A minibinder for an aromatic ring-cleaving dioxygenase

We start with an 86-residue minibinder, modelled with its second and third helices lying against an aromatic ring-cleaving dioxygenase from Piscirickettsia.

Here is the target: MYDYHIHLYYDMSTRSVAKLLRNNLHTMLEGVAKVSLLHDKPPYPHPQPMFEIAFPKDLLPKLTQWFKAHRNGLSVLLHPVQNSETDAYHSKGRWMGQPLISG

And here is the starting binder: MTEEEAIKKFKEELAELNEKIIKKLKEAKKRGASEEEFDRIRNEYYIEIHKIKKKYAKYIDVRILKNIALPFRFYFDEVAHEIENQ

Here is the predicted structure of the unmutated complex.
């Protein structure tokens, strides 16, 4: 059961950093979480390229600490799984770095 | 409808959506479709999966519903990427 999502945002100048982070996370989290491919063409409402991780609440402390240490300046959104995507991204989401979704 | 019955139908609709849109992507690739046409077909997927999730949200707990949908979306994303980059 995945309780949270993280989105790491990049642009074409930082894509290589995002790819390294994504590949490290995919290896580290194999069997315990899901790591998406790089979305160079992000689905709405994501304003920039990103990848996402879906994970159980047990991993929340570990992944929070990992992104604080390794996000390398890139913006990161952490939010709970819930019915309203607007609430997830705005009122119940937490940002590391520059917030990219207003509200 | 019971939650168990709704889960079964939800999975069926997600599988049907994946099959339908993946077929459209394959046909578009064969025609040499533009990047813009691929983007429109991918956007159709995201619109439709959202509608299906909304339809079943009144029958299925939201955490269960989104956890069921996630592997269908990730599979779609991977296959769509492969088709476009053939």
């Amino acid at each position: 059961m995945y309780d949270y999502h993280i989105h790491l945002y990049y642009d074409m100048s930082t894509r290589s950093v995002a790819k390294l982070l994504r590949n490290n996370l995919h290896t580290m989290l194999e069997g315990v979480a899901k790591v998406s491919l790089l979305h160079d063409k992000p689905p709405y409402p994501h304003p920039q390229p990103m990848f996402e991780i879906a994970f159980p609440k047990d991993l929340l402390p570990k992944l929070t600490q990992w992104f604080k240490a390794h996000r390398n300046g890139l913006s990161v959104l952490l939010h709970p799984v819930q019915n309203s995507e607007t609430d997830a991204y705005h009122s119940k989401g937490r940002w590391m770095g520059q917030p990219l979704i207003s509200g | 409808m019971t939650e168990e019955e709704a889960i079964k139908k939800f999975k069926e609709e997600l599988a049907e959506l994946n099959e339908k849109i993946i077929k459209k992507l394959k046909e578009a690739k064969k025609r040499g479709a533009s990047e813009e046409e691929f983007d429109r077909i991918r956007n159709e997927y995201y619109i439709e999966i959202h509608k299906i999730k909304k339809k079943y949200a009144k029958y299925i707990d939201v955490r269960i519903l989104k956890n069921i949908a996630l592997p269908f979306r990730f599979y779609f994303d991977e296959v769509a990427h492969e088709i476009e980059n053939q």

The binder's second helix meets the target loop around Lys41 and Pro43. Its third runs from the target's Val81 loop and N-terminus across the stretch from Lys34 to His39. All structures and mutation effects here are computed, not measured. Each candidate is built on the best design so far, the incumbent.

We begin with glutamine in place of Arg42, which sits near the target's Lys41, a like charge. Relative to the incumbent, this greatly weakens the predicted association. Glutamine finds no lasting partner, and the binder's Val62 loses the target's Gln82. Removing an apparent repulsion may cost more than it saves.

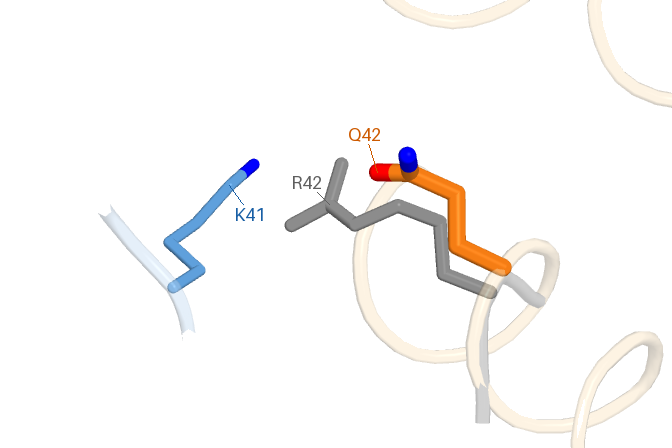
Glutamine in place of Arg42, near Lys41, with the old side chain gray, the new one orange and target residues blue. Here and below, any dashes link polar atoms that lie close in one sampled model; a bond that most other predictions lack is treated as absent in the text.

Next comes valine in place of Leu70, which rests against the target's Lys34. Once valine is in the sequence, predicted affinity is much lower. It touches the target's Tyr2 and Ala54 as well as Lys34, so the contacts do not explain the loss.

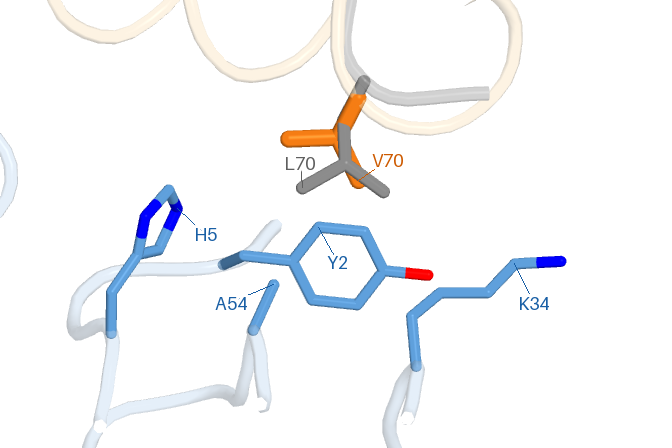
Valine in place of Leu70, with target residues Tyr2, His5, Lys34 and Ala54.

Now take aspartate in place of Arg42, again beside the target's Lys41. With this mutation, the binder's modelled hold loosens sharply. The binder can no longer be placed reliably. Since neutral and acidic replacements both fare badly, arginine probably contributes something that simple charge matching misses.

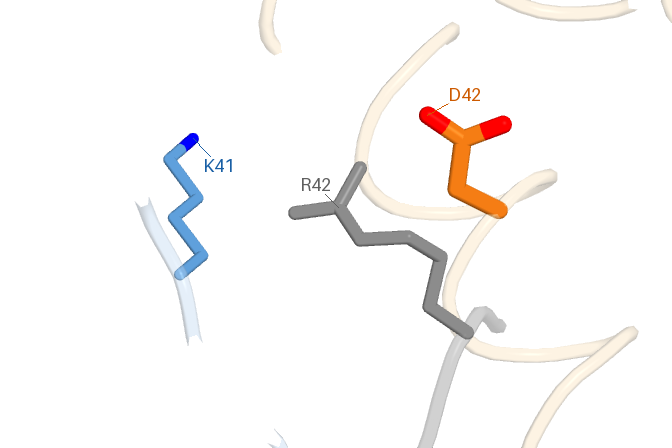
Aspartate in place of Arg42, beside the target's Lys41.

Consider glutamine in place of Lys66, which touches the target's Val81 and Gln82, hydrogen-bonds to the Gln82 backbone and forms a salt bridge with Glu85. If it is introduced, binding is predicted to improve, and this becomes the incumbent. Glutamine keeps the Val81 contact and the backbone bond, suggesting that the salt bridge is dispensable. Elsewhere, the binder's Arg42 and Leu70 settle against the target's Lys41 and Tyr2, respectively.

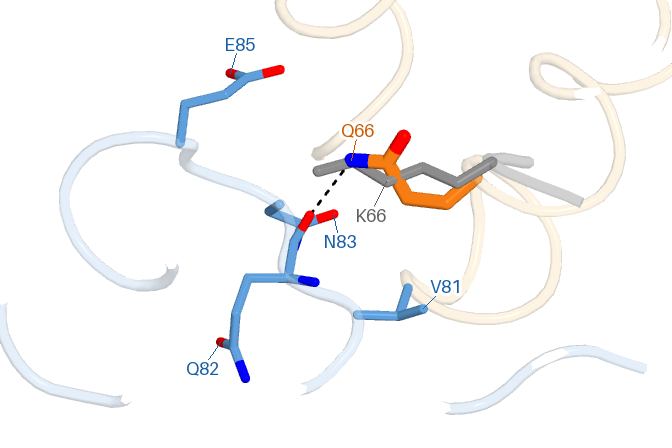
Glutamine in place of Lys66, with target residues Val81, Gln82, Asn83 and Glu85.

The next candidate has lysine in place of Arg63, which touches the target's Met1 and pairs with Asp3. Compared with the incumbent, the predicted association is essentially unaltered, so arginine stays. Lysine keeps both interactions, and either positive side chain seems to serve.

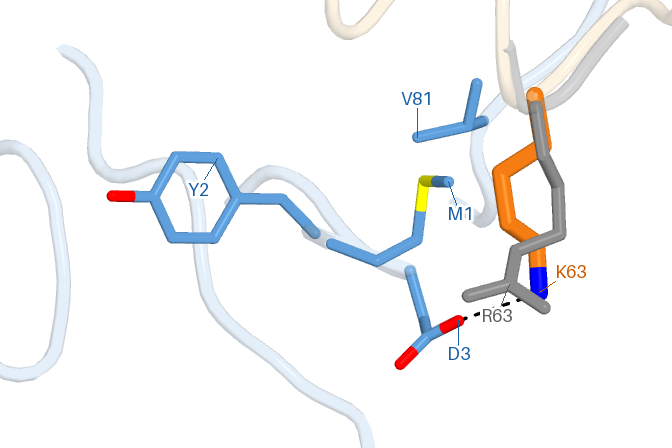
Lysine in place of Arg63, with target residues Met1, Tyr2, Asp3 and Val81.

What about tryptophan in place of Glu78, which only grazes the target's Leu37? With tryptophan in the sequence, expected affinity is far lower. The large ring also just grazes Leu37, and the contacts offer no explanation.

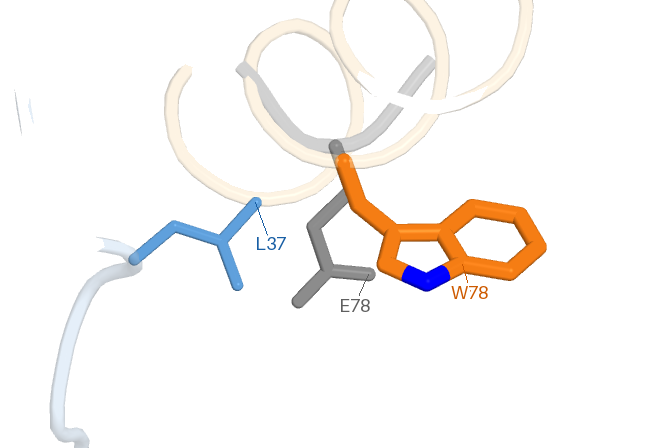
Tryptophan in place of Glu78, near the target's Leu37.

We turn to tryptophan in place of Tyr46, which lies against the target's Pro43. The modelled hold loosens. Tryptophan still meets the proline, but the binder's Arg42 loses its packing with the target's Lys41, perhaps because the bulkier ring disturbs the fit along this loop.

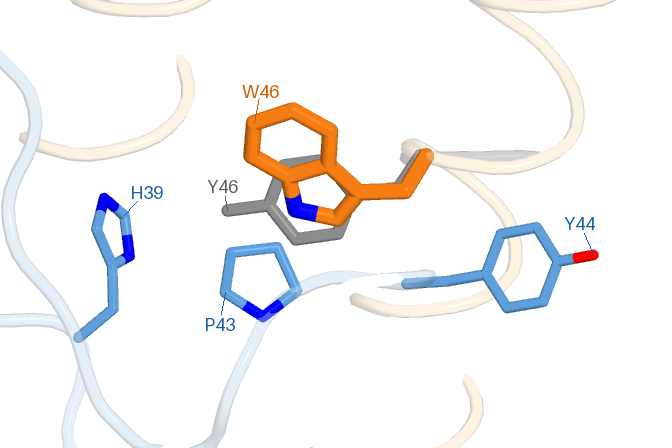
Tryptophan in place of Tyr46, with target residues His39, Pro43 and Tyr44.

Next is serine in place of Asp77, which touches and hydrogen-bonds to the target's His39. If serine goes in, predicted binding improves, and we carry it forward. It only brushes the target's Leu37 and His39. Possibly the hydrogen bond does not repay the cost of partly burying aspartate's charge.

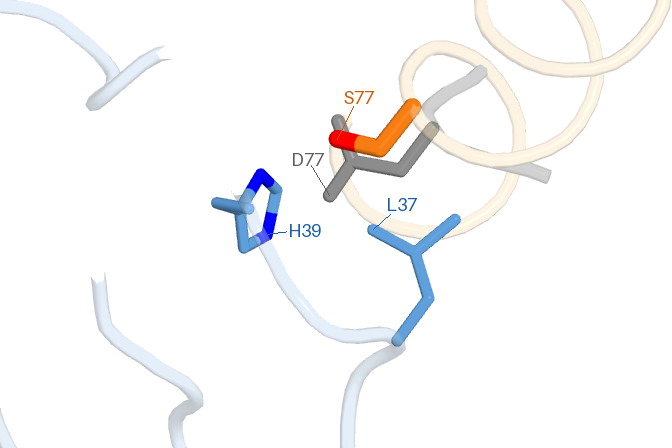
Serine in place of Asp77, near the target's Leu37 and His39.

Now we have glutamine in place of Val62, which nestles against the target's Val81, Gln82 and Asn83. Relative to the incumbent, this severely weakens the computed association. No dependable binding arrangement emerges, which suggests that a compact, nonpolar side chain helps seat this end of the helix.

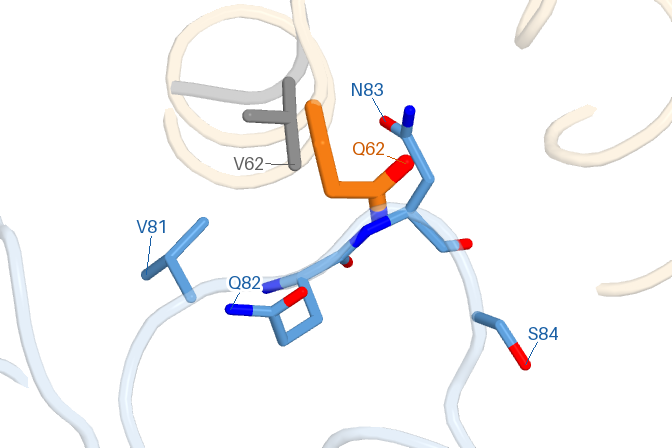
Glutamine in place of Val62, laid onto the earlier pose beside target residues Val81 to Ser84.

Take aspartate in place of Phe74, whose ring covers the target's Lys34, Val35, Ser36 and Glu52. Once aspartate is present, predicted affinity is much lower. It reaches only Lys34, forming a salt bridge, and the binder's His81 loses the target's Leu37. A charge pair apparently cannot replace broad aromatic packing here.

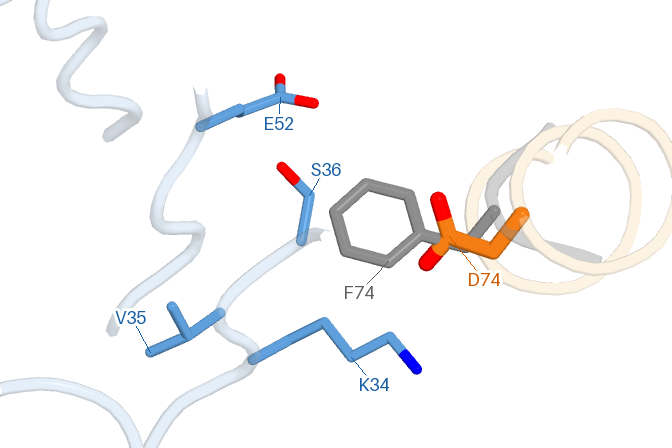
Aspartate in place of Phe74, with target residues Lys34, Val35, Ser36 and Glu52.

Then comes phenylalanine in place of Ile47, which skims the target's Tyr44. With it, the modelled hold is about unchanged, and the incumbent stays. The ring finds no consistent partner, and the binder's Glu35 loses its packing against the target's Lys41, seemingly at little cost.

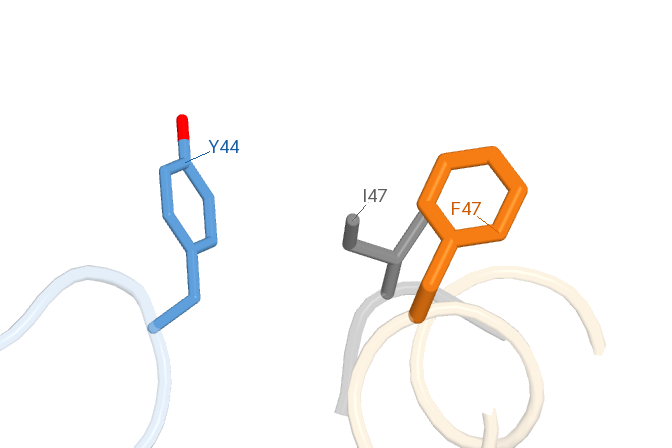
Phenylalanine in place of Ile47, near the target's Tyr44.

Another candidate puts glutamine in place of Leu70, which now touches the target's Tyr2 and Lys34. If it is introduced, binding is expected to weaken. Glutamine keeps only Lys34, and the binder's Val62 loses the target's Val81. Together with the valine result, this suggests that leucine's shape matters, beyond its being nonpolar.

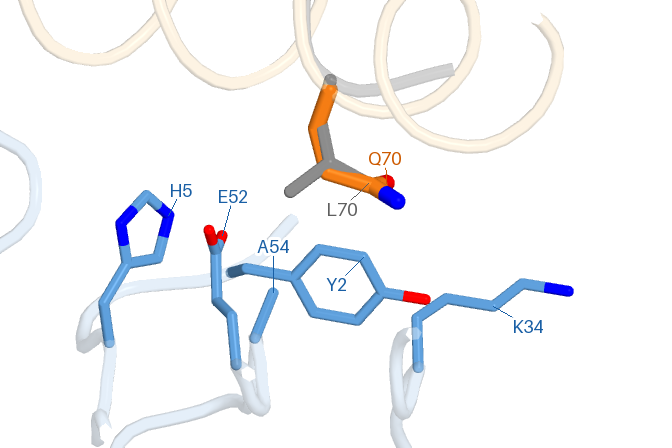
Glutamine in place of Leu70, with target residues Tyr2, His5, Lys34, Glu52 and Ala54.

Consider alanine in place of Tyr46, the ring against the target's Pro43. Compared with the incumbent, this weakens the predicted association. Alanine loses the proline and scarcely reaches the target's Tyr44. Aromatic rings stack well on proline, and tyrosine seems to fit better than either a smaller or a larger side chain.

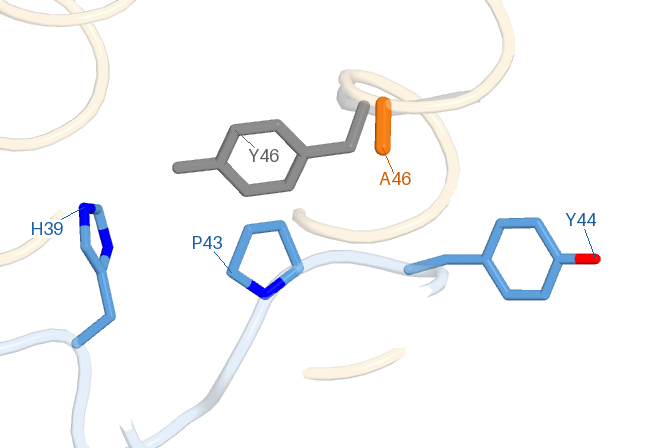
Alanine in place of Tyr46, with target residues His39, Pro43 and Tyr44.

Next is tryptophan in place of Ile47, at the edge of the target's Tyr44. Once it is in, computed affinity is about the same, so isoleucine remains. The binder's Asp39 regains a salt bridge with the target's Lys41, but tryptophan makes no lasting contact. Extra bulk here appears to go unused.

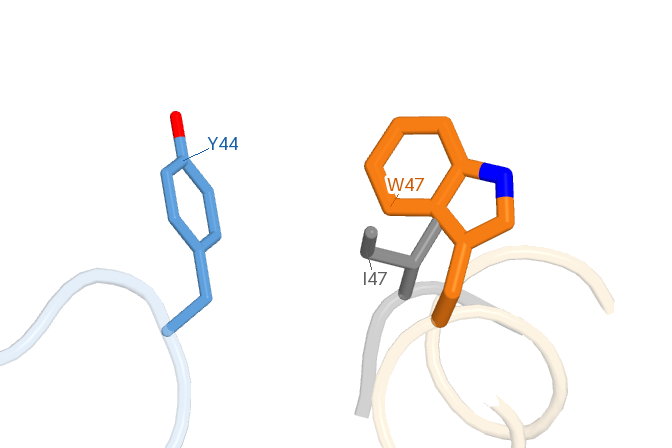
Tryptophan in place of Ile47, near the target's Tyr44.

Now take tyrosine in place of Asp39, which in the incumbent only brushes the target's Lys41. With this mutation, the modelled hold tightens, giving a new incumbent. Tyrosine lies along the target's Lys41 and Pro42 and hydrogen-bonds to the Pro42 backbone, so both ring and hydroxyl probably help. Contacts also shift elsewhere: the binder's His50 meets the target's Tyr44, and its Arg63 and Gln66 gain interactions with the target's Val81, while its Arg42 and Val62 lose some packing.

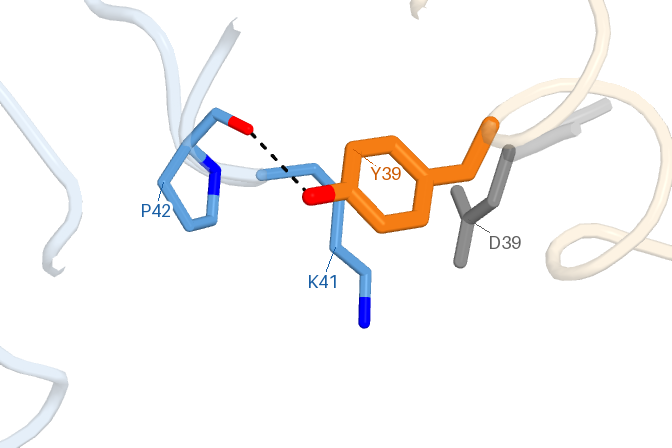
Tyrosine in place of Asp39, with the target's Lys41 and Pro42.

What about tyrosine in place of Arg73, which forms a salt bridge with the target's Glu52? If it is introduced, predicted binding weakens greatly. The binder adopts a different pose, with tyrosine against the target's Met28. The salt bridge likely helps set the binder's position.

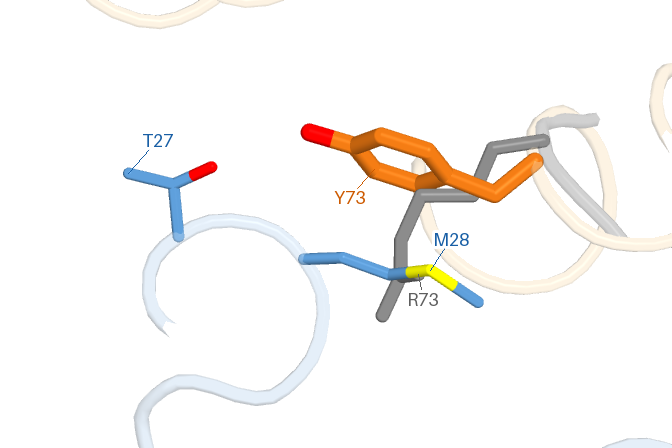
Tyrosine in place of Arg73, with the old binder laid onto the new pose near the target's Thr27 and Met28.

We move to phenylalanine in place of Asn67, which touches the target's Met1 and Tyr2 and hydrogen-bonds to the Tyr2 backbone. Relative to the incumbent, the computed association is far weaker. The binder's placement becomes uncertain, plausibly because the ring needs more room and cannot make that bond.

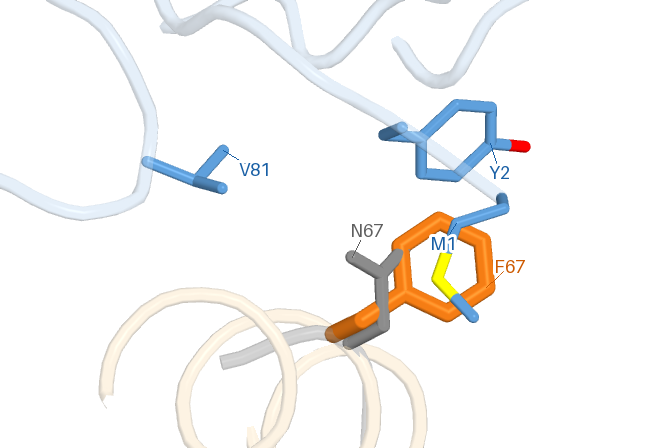
Phenylalanine in place of Asn67, laid onto the earlier pose beside target residues Met1, Tyr2 and Val81.

Consider glutamate in place of Asn43, which hydrogen-bonds to the backbone of the target's Tyr44. With glutamate in the sequence, predicted affinity is lower. It keeps a backbone bond and adds packing there, and the binder's Arg42 and Val62 regain contacts. However, the binder's Tyr39, Tyr46 and Arg63 lose packing with the target's Pro42, Tyr44 and Val81, respectively. The longer, charged side chain may unsettle its neighbours.

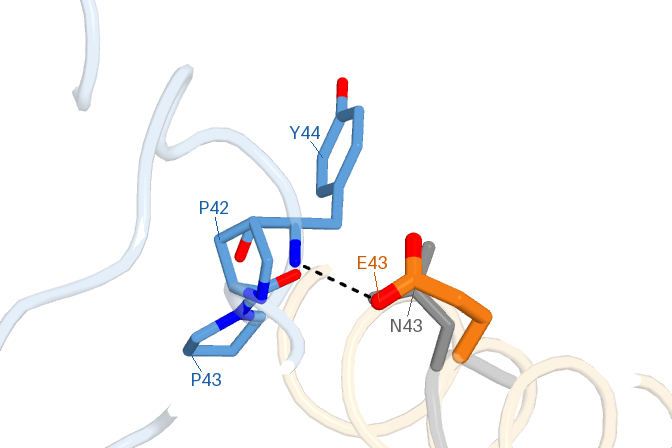
Glutamate in place of Asn43, with target residues Pro42, Pro43 and Tyr44.

The best design therefore carries tyrosine in place of Asp39, glutamine in place of Lys66 and serine in place of Asp77. It is predicted to bind far better than the start, with a confidently modelled interface.

Here is its sequence: MTEEEAIKKFKEELAELNEKIIKKLKEAKKRGASEEEFYRIRNEYYIEIHKIKKKYAKYIDVRILQNIALPFRFYFSEVAHEIENQ

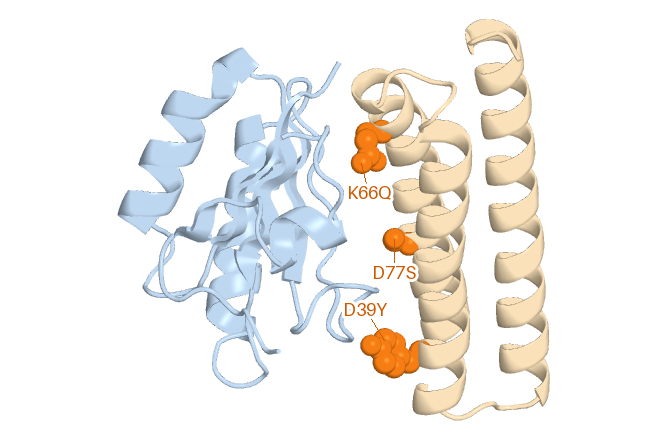
The whole final complex, with the target pale blue, the binder pale orange and the side chains that differ from the start as orange spheres.

So what does this target want? On the binder's third helix, the predictions favor compact Val62 against the target's Gln82, Leu70 against its Tyr2 and Lys34, and aromatic Phe74 across its Lys34 to Ser36. They favor amides at binder positions 66 and 67 to bond with the target's backbone, and small, neutral serine at 77. They also favor Arg73 opposite the target's Glu52, while either arginine or lysine serves at 63, opposite its Asp3.

On the second helix, the predictions favor tyrosines at 39 and 46 against the target's proline-bearing loop, with Asn43 bonding to that loop's backbone. Larger rings at 47 bring no gain. They argue against polar replacements at 62, 70 and 74, valine at 70, resizing Tyr46, glutamate at 43 and rings at 67 or 73. And they favor keeping the binder's Arg42 and Glu78, although the contacts alone would make both look expendable.